A binder for this site on a DUF3846 domain-containing protein from Streptomyces had to cover nonpolar and aromatic side chains, spread over strands and an adjoining helix, while accommodating the acidic and basic groups among them. The starting design was a helical minibinder of 94 residues. All structures and effects described here came from computation, and none was measured in an experiment.

Target sequence: MPKTTTTTESYALLLRTDGTFELLDWPNGTHVHLNTLYKAIGCQNVAAVDITDKLTMWLDDEGLYNGSVVNRPATLLYAAHQPPHQLYYGHAVITGGTDRHGNTLGLTRDQVLELVEHHLMTLDIPIPAQRTN

Starting binder sequence: MSEELSDEEVAERIVRQFLKGLGMSEEEIEELVEEEKDPRKRIIRLLEYALERYGGRMSSRERLALEILANGLKRGRAVFESFIRSLREALRRR

Predicted starting complex, target first:
């Protein structure tokens, strides 16, 4: 019988406004995920934006009011999944969805690889202009 | 008028320091890359060797980050700035 590892590797992805990124630990079952968000984003209050049922984006709740820069990678990521309707500001942390107990899940390895691939493919692409028919 | 190191040269120096921290010797490093003149390819060889031989001394996050960087370098330059910044910040935290 092959050895089965039940350790769930769990990550978050920081997308900075300058187009750089950083992989973060997001340990499942911890009570202190807010400190990870506060440190990574550089804020004291965060807002959650559901991108899909499996992807959540976290940003400074007051980013629009405190002079933060538009986050083009986060804005483009949202636009890849939902009709775009606003710009997002400041550094953004991407996590997984919510489990049945209300905990925010981390990203799996495969989710990280997909997000980074999308990010790298979009780094030099301007935000597309809306077309009118 | 002076030229600063290229991004690739800075990245290679940082990678070498990280690998020495894992226990790779200078001699081991030089043997891997002595015949490769392209610093990008040298970095890829170093990262792939470290993942194979020193992966047990890394966290899962570190292994995944190095895999992402190696694959990104094979495709082009877009990953270098994220890589350099992440390594510099990791070194500062120590």

The binder met the target with helices 4 and 5. The first variant combined Leu19Val, in helix 1 and without steady target contact, with Arg61Ala in helix 4. Arg61 had rested on target Tyr11, Leu23, Leu24 and Asp25, forming a salt bridge with the aspartate. Predicted affinity increased, and both substitutions were carried forward. Ala61 kept the same neighbors and hydrogen-bonded to Asp25 through its backbone, while binder Ser59 gained a hydrogen bond to Asp25 and binder Arg77 a salt bridge to target Glu117. A small side chain may have let the helix sit closer to the strand, although Arg61Ala was not tested alone.

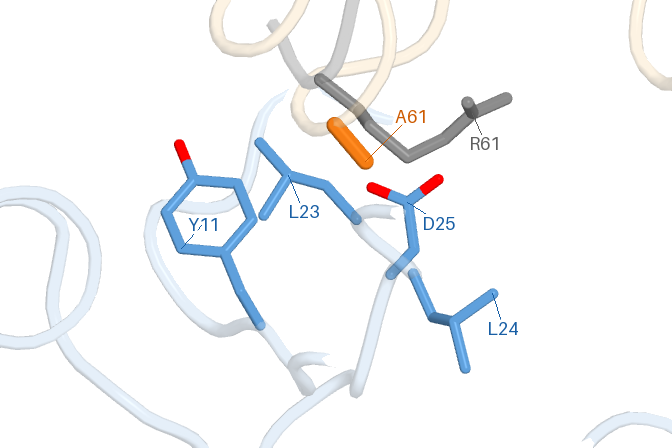
Arg61Ala beside target Tyr11, Leu23, Leu24 and Asp25, with the old side chain in gray, the new one in orange and target residues in blue. Throughout, dashed lines are the polar contacts of just the one model drawn; the text follows the consensus of the predictions, so the two can differ.

Glu67Ala and Arg85Leu were then made together. Glu67, in helix 4, had paired with target Arg109; Arg85, in helix 5, had paired with target Asp18 while lying against the like-charged Arg16. The variant was expected to reduce affinity. Ala67 had no steady partner and Leu85 lay on target Thr20, a contact that apparently did not make up for the lost salt bridges.

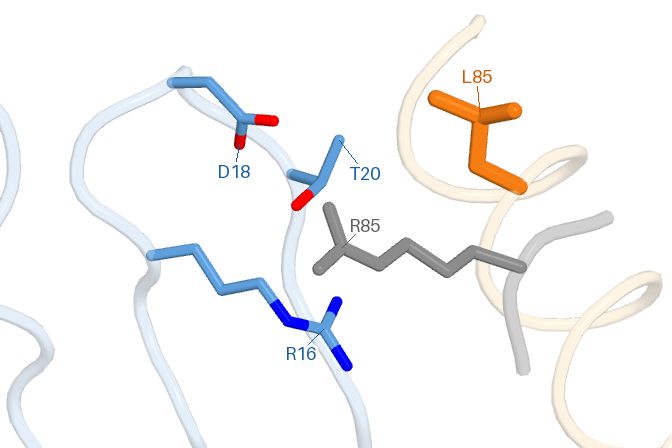
Arg85Leu with target Arg16, Asp18 and Thr20.

Another variant carried Ser59Pro, Leu64Met and Ala65Asp. Ser59, in the loop before helix 4, had hydrogen-bonded to target Asp25, Leu64 had nestled among target Tyr11, Leu23, Arg109 and Val112, and Ala65 had grazed Leu23. Predicted affinity decreased sharply, and the binder could no longer be placed reliably. Proline cannot donate the serine's hydrogen bond, and aspartate is costly to bury beside a leucine, but the effects could not be separated.

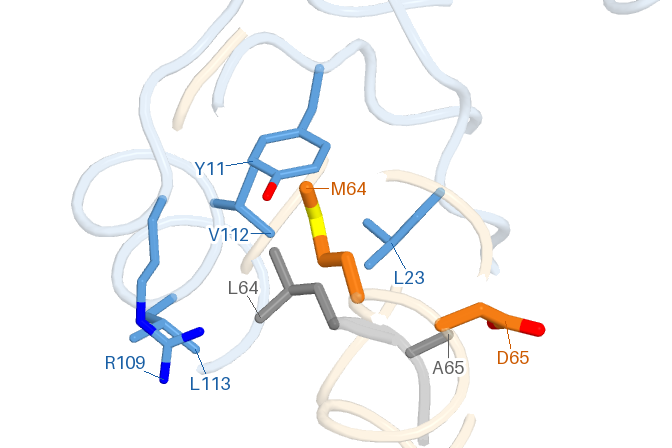
Leu64Met and Ala65Asp with target Tyr11, Leu23, Arg109, Val112 and Leu113.

Ala61Tyr, Ala65Ile and Arg77Glu came next. Ala61 had sat against target Tyr11 and the strand from Leu23 to Asp25, Ala65 at the edge of Leu23, and the loop residue Arg77 in a salt bridge with target Glu117. A large decrease in affinity was predicted, with no dependable binding arrangement. The bulkier side chains may have crowded the strand, and the charge reversal may have repelled Glu117.

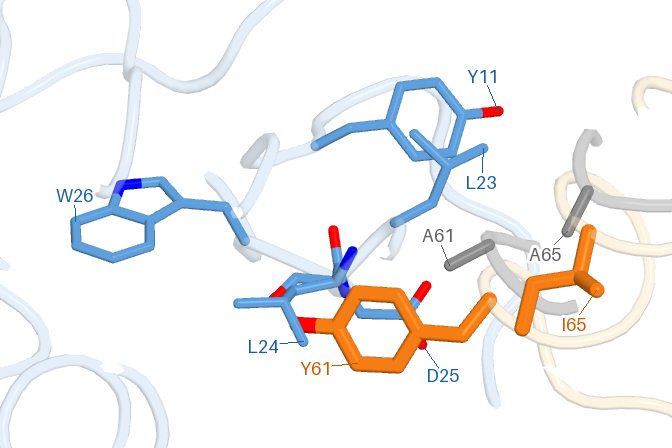
Ala61Tyr and Ala65Ile with target Tyr11, Leu23, Leu24, Asp25 and Trp26.

Leu69His changed a helix 4 residue that had made no steady contact with the target. This substitution was expected to enhance affinity greatly, and it joined the best design so far. His69 lay against target Phe21. Its flat imidazole ring probably suited the aromatic surface in a way that the branched leucine had not.

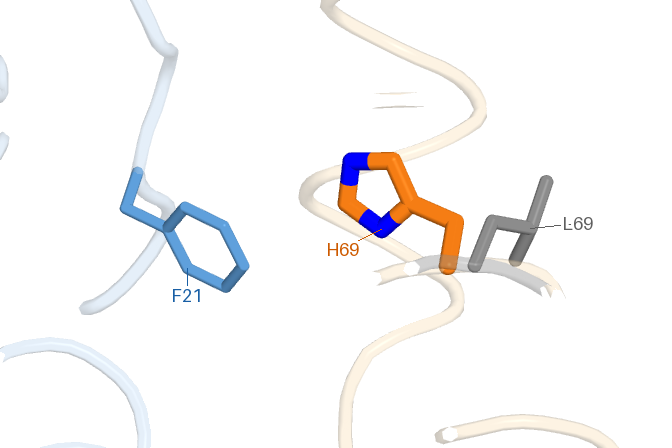
Leu69His next to target Phe21.

Glu4Gly altered a loop residue near the binder's N-terminus, also without a steady target partner. Predicted affinity was essentially unchanged, and the substitution was not kept. Gly4 likewise stayed clear of the interface.

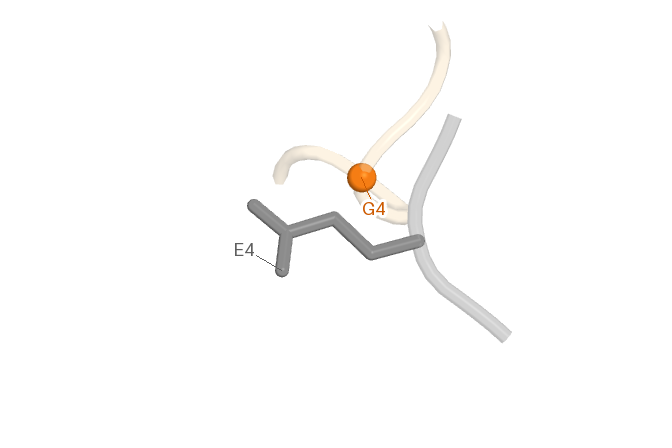
Glu4Gly, with no target residue near enough to be drawn.

The following variant combined Ile68Leu, Arg77Glu and Arg93Trp. Ile68, in helix 4, had covered target Phe21, Leu113 and Val116. Arg77 had paired with target Glu117 and leaned on Leu120, and Arg93, in helix 5, had paired with target Glu22. Predicted affinity fell steeply, and the position of the binder became uncertain. Removing both arginines from their acidic partners was a plausible cause, though the different branching of leucine might also have mattered.

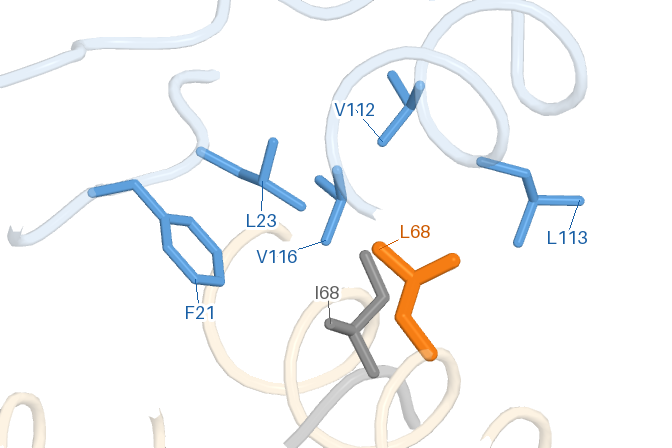
Ile68Leu among target Phe21, Leu23, Val112, Leu113 and Val116.

Ser60Arg and Ala61Ser changed neighbors at the start of helix 4. Ser60 had hydrogen-bonded to the backbone of target Thr8 and to Tyr11, on which it also rested; Ala61 had touched Tyr11 and Leu23 through Asp25. Together they decreased predicted affinity. Arg60 lay on target Ser10 and Tyr11 without the serine's hydrogen bonds, and Ser61 added a hydrogen bond to Asp25 but lost touch with Tyr11. The added bond evidently did not outweigh what the pair gave up.

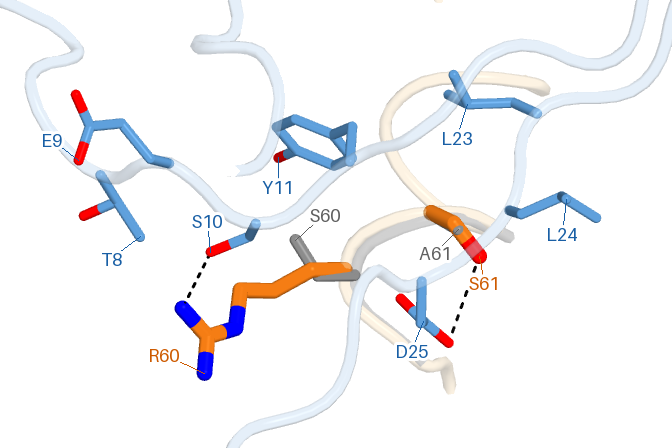
Ser60Arg and Ala61Ser with target Thr8, Ser10, Tyr11, Leu23 and Asp25.

Ser82Asp replaced a helix 5 serine that had sat on target Thr20 and Phe21 and hydrogen-bonded to the Phe21 backbone. It was expected to reduce affinity. Asp82 kept both neighbors but not the hydrogen bond, and binder Ala65 and Val79 slipped off target Leu23 and Leu120, respectively. The serine hydroxyl may have served as a donor to the strand, a role that a charged carboxylate cannot fill.

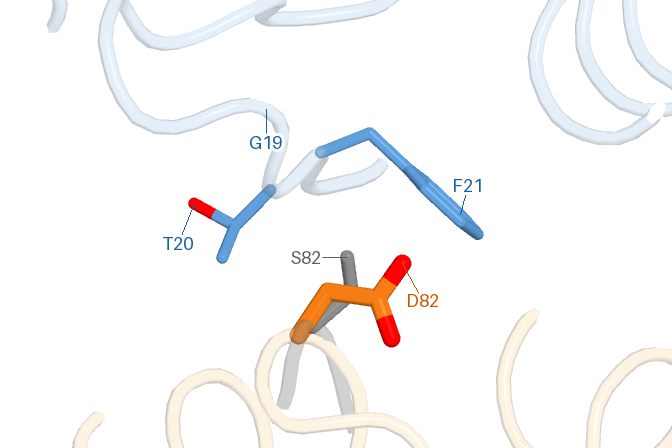
Ser82Asp beside target Gly19, Thr20 and Phe21.

Ala65Asn was made on its own, at a position that by then rested on target Leu23. Predicted affinity held about level, and alanine was retained. Asn65 only brushed target Phe21 and Leu23, while binder Val79 gained contact with Phe21. There seemed to be room for a modest, neutral side chain here, but no benefit from it.

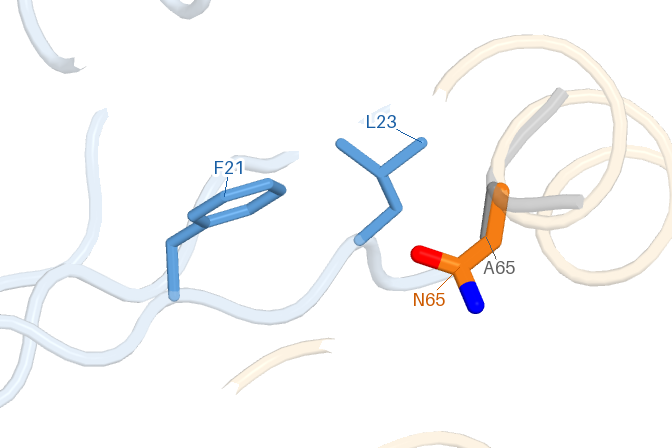
Ala65Asn with target Phe21 and Leu23.

Leu64Ala was paired with Glu67Pro. Leu64 had filled the space among target Tyr11, Leu23, Arg109 and Val112, and Glu67 had formed the salt bridge to Arg109. The pair was expected to reduce affinity severely, and no reliable complex emerged. Alanine would leave a nonpolar gap, while proline would remove the charge and probably distort helix 4; either could have been enough.

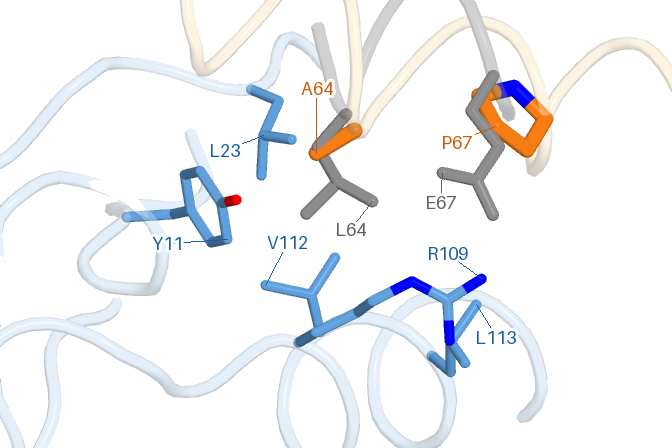
Leu64Ala and Glu67Pro with target Tyr11, Leu23, Arg109, Val112 and Leu113.

Ala61Glu returned to the alanine that lay on target Tyr11, Leu23 and Leu24 and bonded to Asp25 through its backbone. This single substitution greatly decreased predicted affinity, leaving no well-defined placement. Glutamate probably brought a poorly solvated negative charge up against Asp25. Size alone was a less likely explanation, since the starting design had accommodated arginine here.

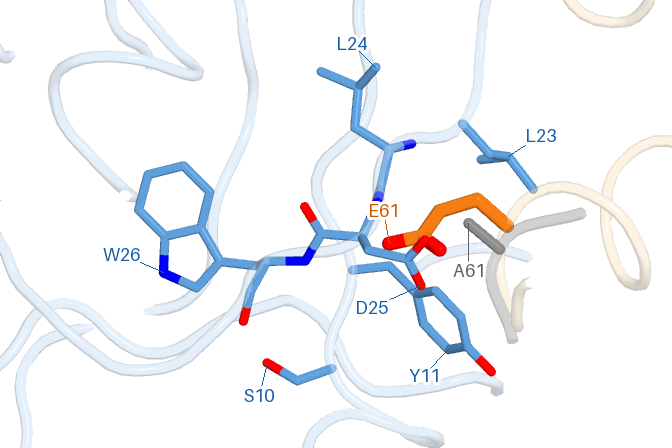
Ala61Glu beside target Tyr11, Leu23, Leu24 and Asp25.

Ser60Asp introduced an acid one position earlier, where serine had hydrogen-bonded to target Tyr11 and the Thr8 backbone. Predicted affinity stayed much the same, so Ser60 remained. Asp60 rested on Tyr11 and made a backbone hydrogen bond to target Asp25. Binder Arg75 gained a salt bridge to target Glu117, and Ala61 lost its Tyr11 contact. These gains and losses may have balanced, suggesting that the serine's hydrogen bonds were replaceable.

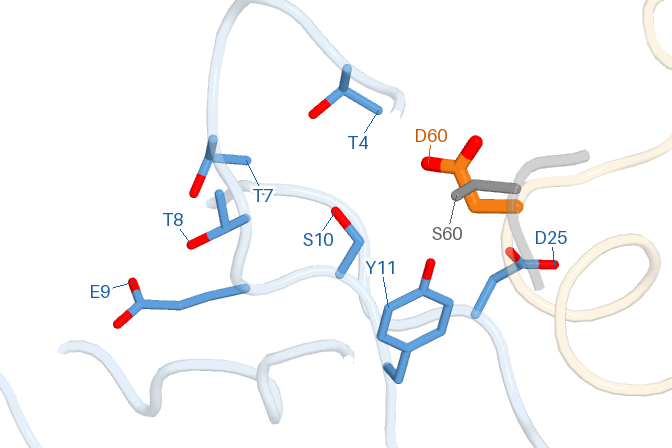
Ser60Asp with target Thr8, Glu9, Ser10, Tyr11 and Asp25.

Ala65Trp, Ile68Tyr and Ala78Asn formed another variant. Ala65 had touched target Leu23, Ile68 had covered target Phe21, Leu113 and Val116, and the loop residue Ala78 had skimmed target Leu120 and Leu123. The modelled result was a large decrease in affinity, without a trustworthy binding geometry. Large rings on the contact face of helix 4 may have overfilled the space, although no single substitution could be blamed.

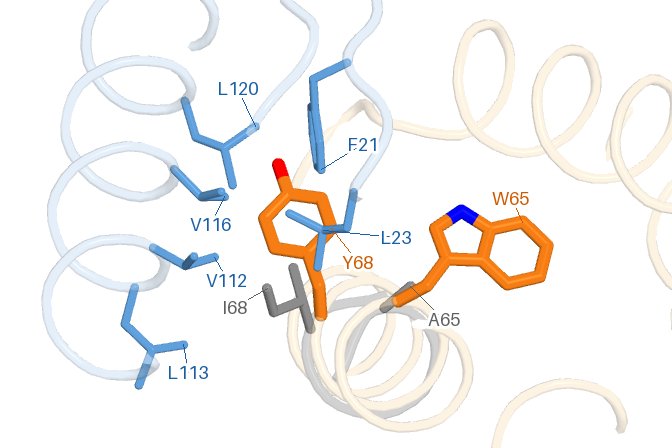
Ala65Trp and Ile68Tyr with target Phe21, Leu23, Leu113, Val116 and Leu120.

Glu67Arg and Ser82His changed the partner of target Arg109 and the serine bonded to the target Phe21 backbone. Predicted affinity decreased, and the binder shifted on the target. Arg67 sat near the like-charged Arg109, and His82 lay on target Gly19 and Leu123. Binder Arg75 paired with target Glu117, Arg85 moved from target Arg16 to Thr20, and binder Glu89 touched Arg16. The new contacts apparently did not compensate for the repulsion and the missing hydrogen bond.

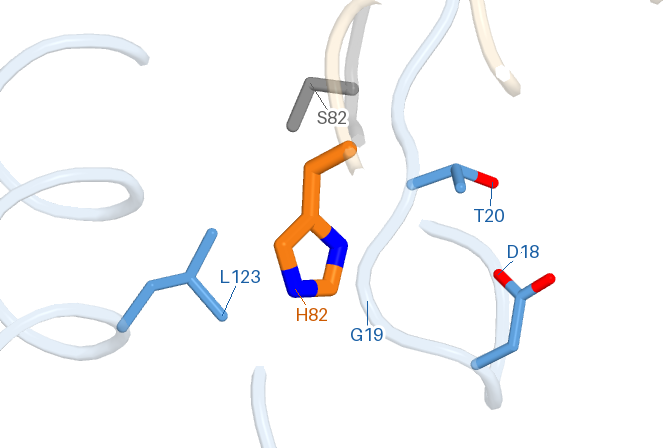
Ser82His with target Asp18, Gly19, Thr20 and Leu123.

Gly56Asp, Arg75Lys and Val79Asp were also tried together. Gly56, in helix 3, and Arg75, in helix 4, had no steady target contact, while the loop residue Val79 had leaned on target Leu120. The combination was expected to enhance affinity and was carried forward. Asp79 still touched Leu120, Asp56 and Lys75 had no steady partners, and binder Arg77 lost its Leu120 contact. The contacts did not explain the gain.

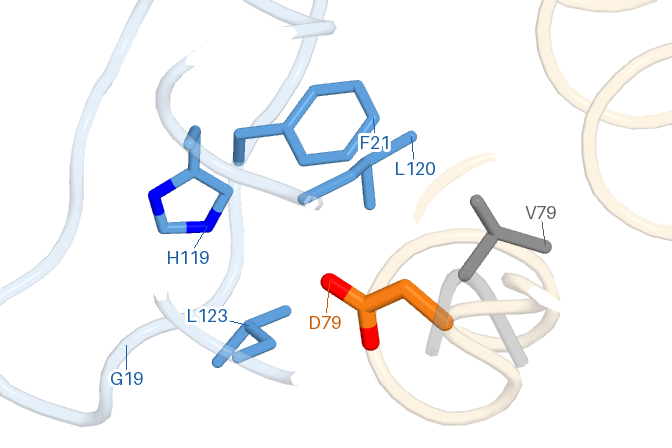
Val79Asp with target Gly19, Phe21, His119, Leu120 and Leu123.

That variant was the best design overall. It carried Leu19Val, Gly56Asp, Arg61Ala, Leu69His, Arg75Lys and Val79Asp, with a confidently modelled interface and a predicted affinity far above that of the starting design.

Final binder sequence: MSEELSDEEVAERIVRQFVKGLGMSEEEIEELVEEEKDPRKRIIRLLEYALERYGDRMSSAERLALEIHANGLKKGRADFESFIRSLREALRRR

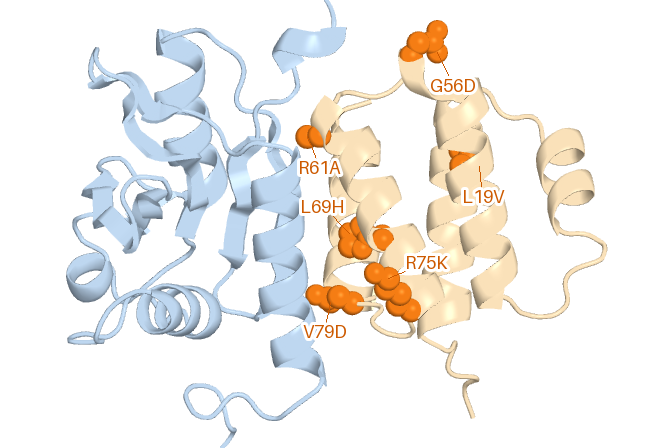
The final complex, with the target in pale blue, the binder in pale orange and the side chains that differ from the start as orange spheres.

The predictions favored a close-fitting helix 4 over the target's nonpolar patch: a small alanine at binder position 61 against the strand, aliphatic Leu64 and Ile68 reaching the target helix, a compact neutral residue at 65, and histidine at 69 against target Phe21. His69 was the only gain traced to a single substitution. Around this core, they favored serines at binder positions 59 and 82, bonded to target Asp25 and the Phe21 backbone, and complementary charges, with binder Glu67, Arg77, Arg85 and Arg93 facing target Arg109, Glu117, Asp18 and Glu22, respectively. Support for Ser59, Leu64, Ile68 and these charges came only from combined substitutions.

The clearest things to avoid were glutamate at binder position 61 and aspartate at 82, each of which reduced predicted affinity alone, whereas aspartate was tolerated at 60. The predictions also disfavored variants with bulky residues at 61, 65 or 68, prolines in or just before helix 4, or reversed charges opposite target Arg109 and Glu117.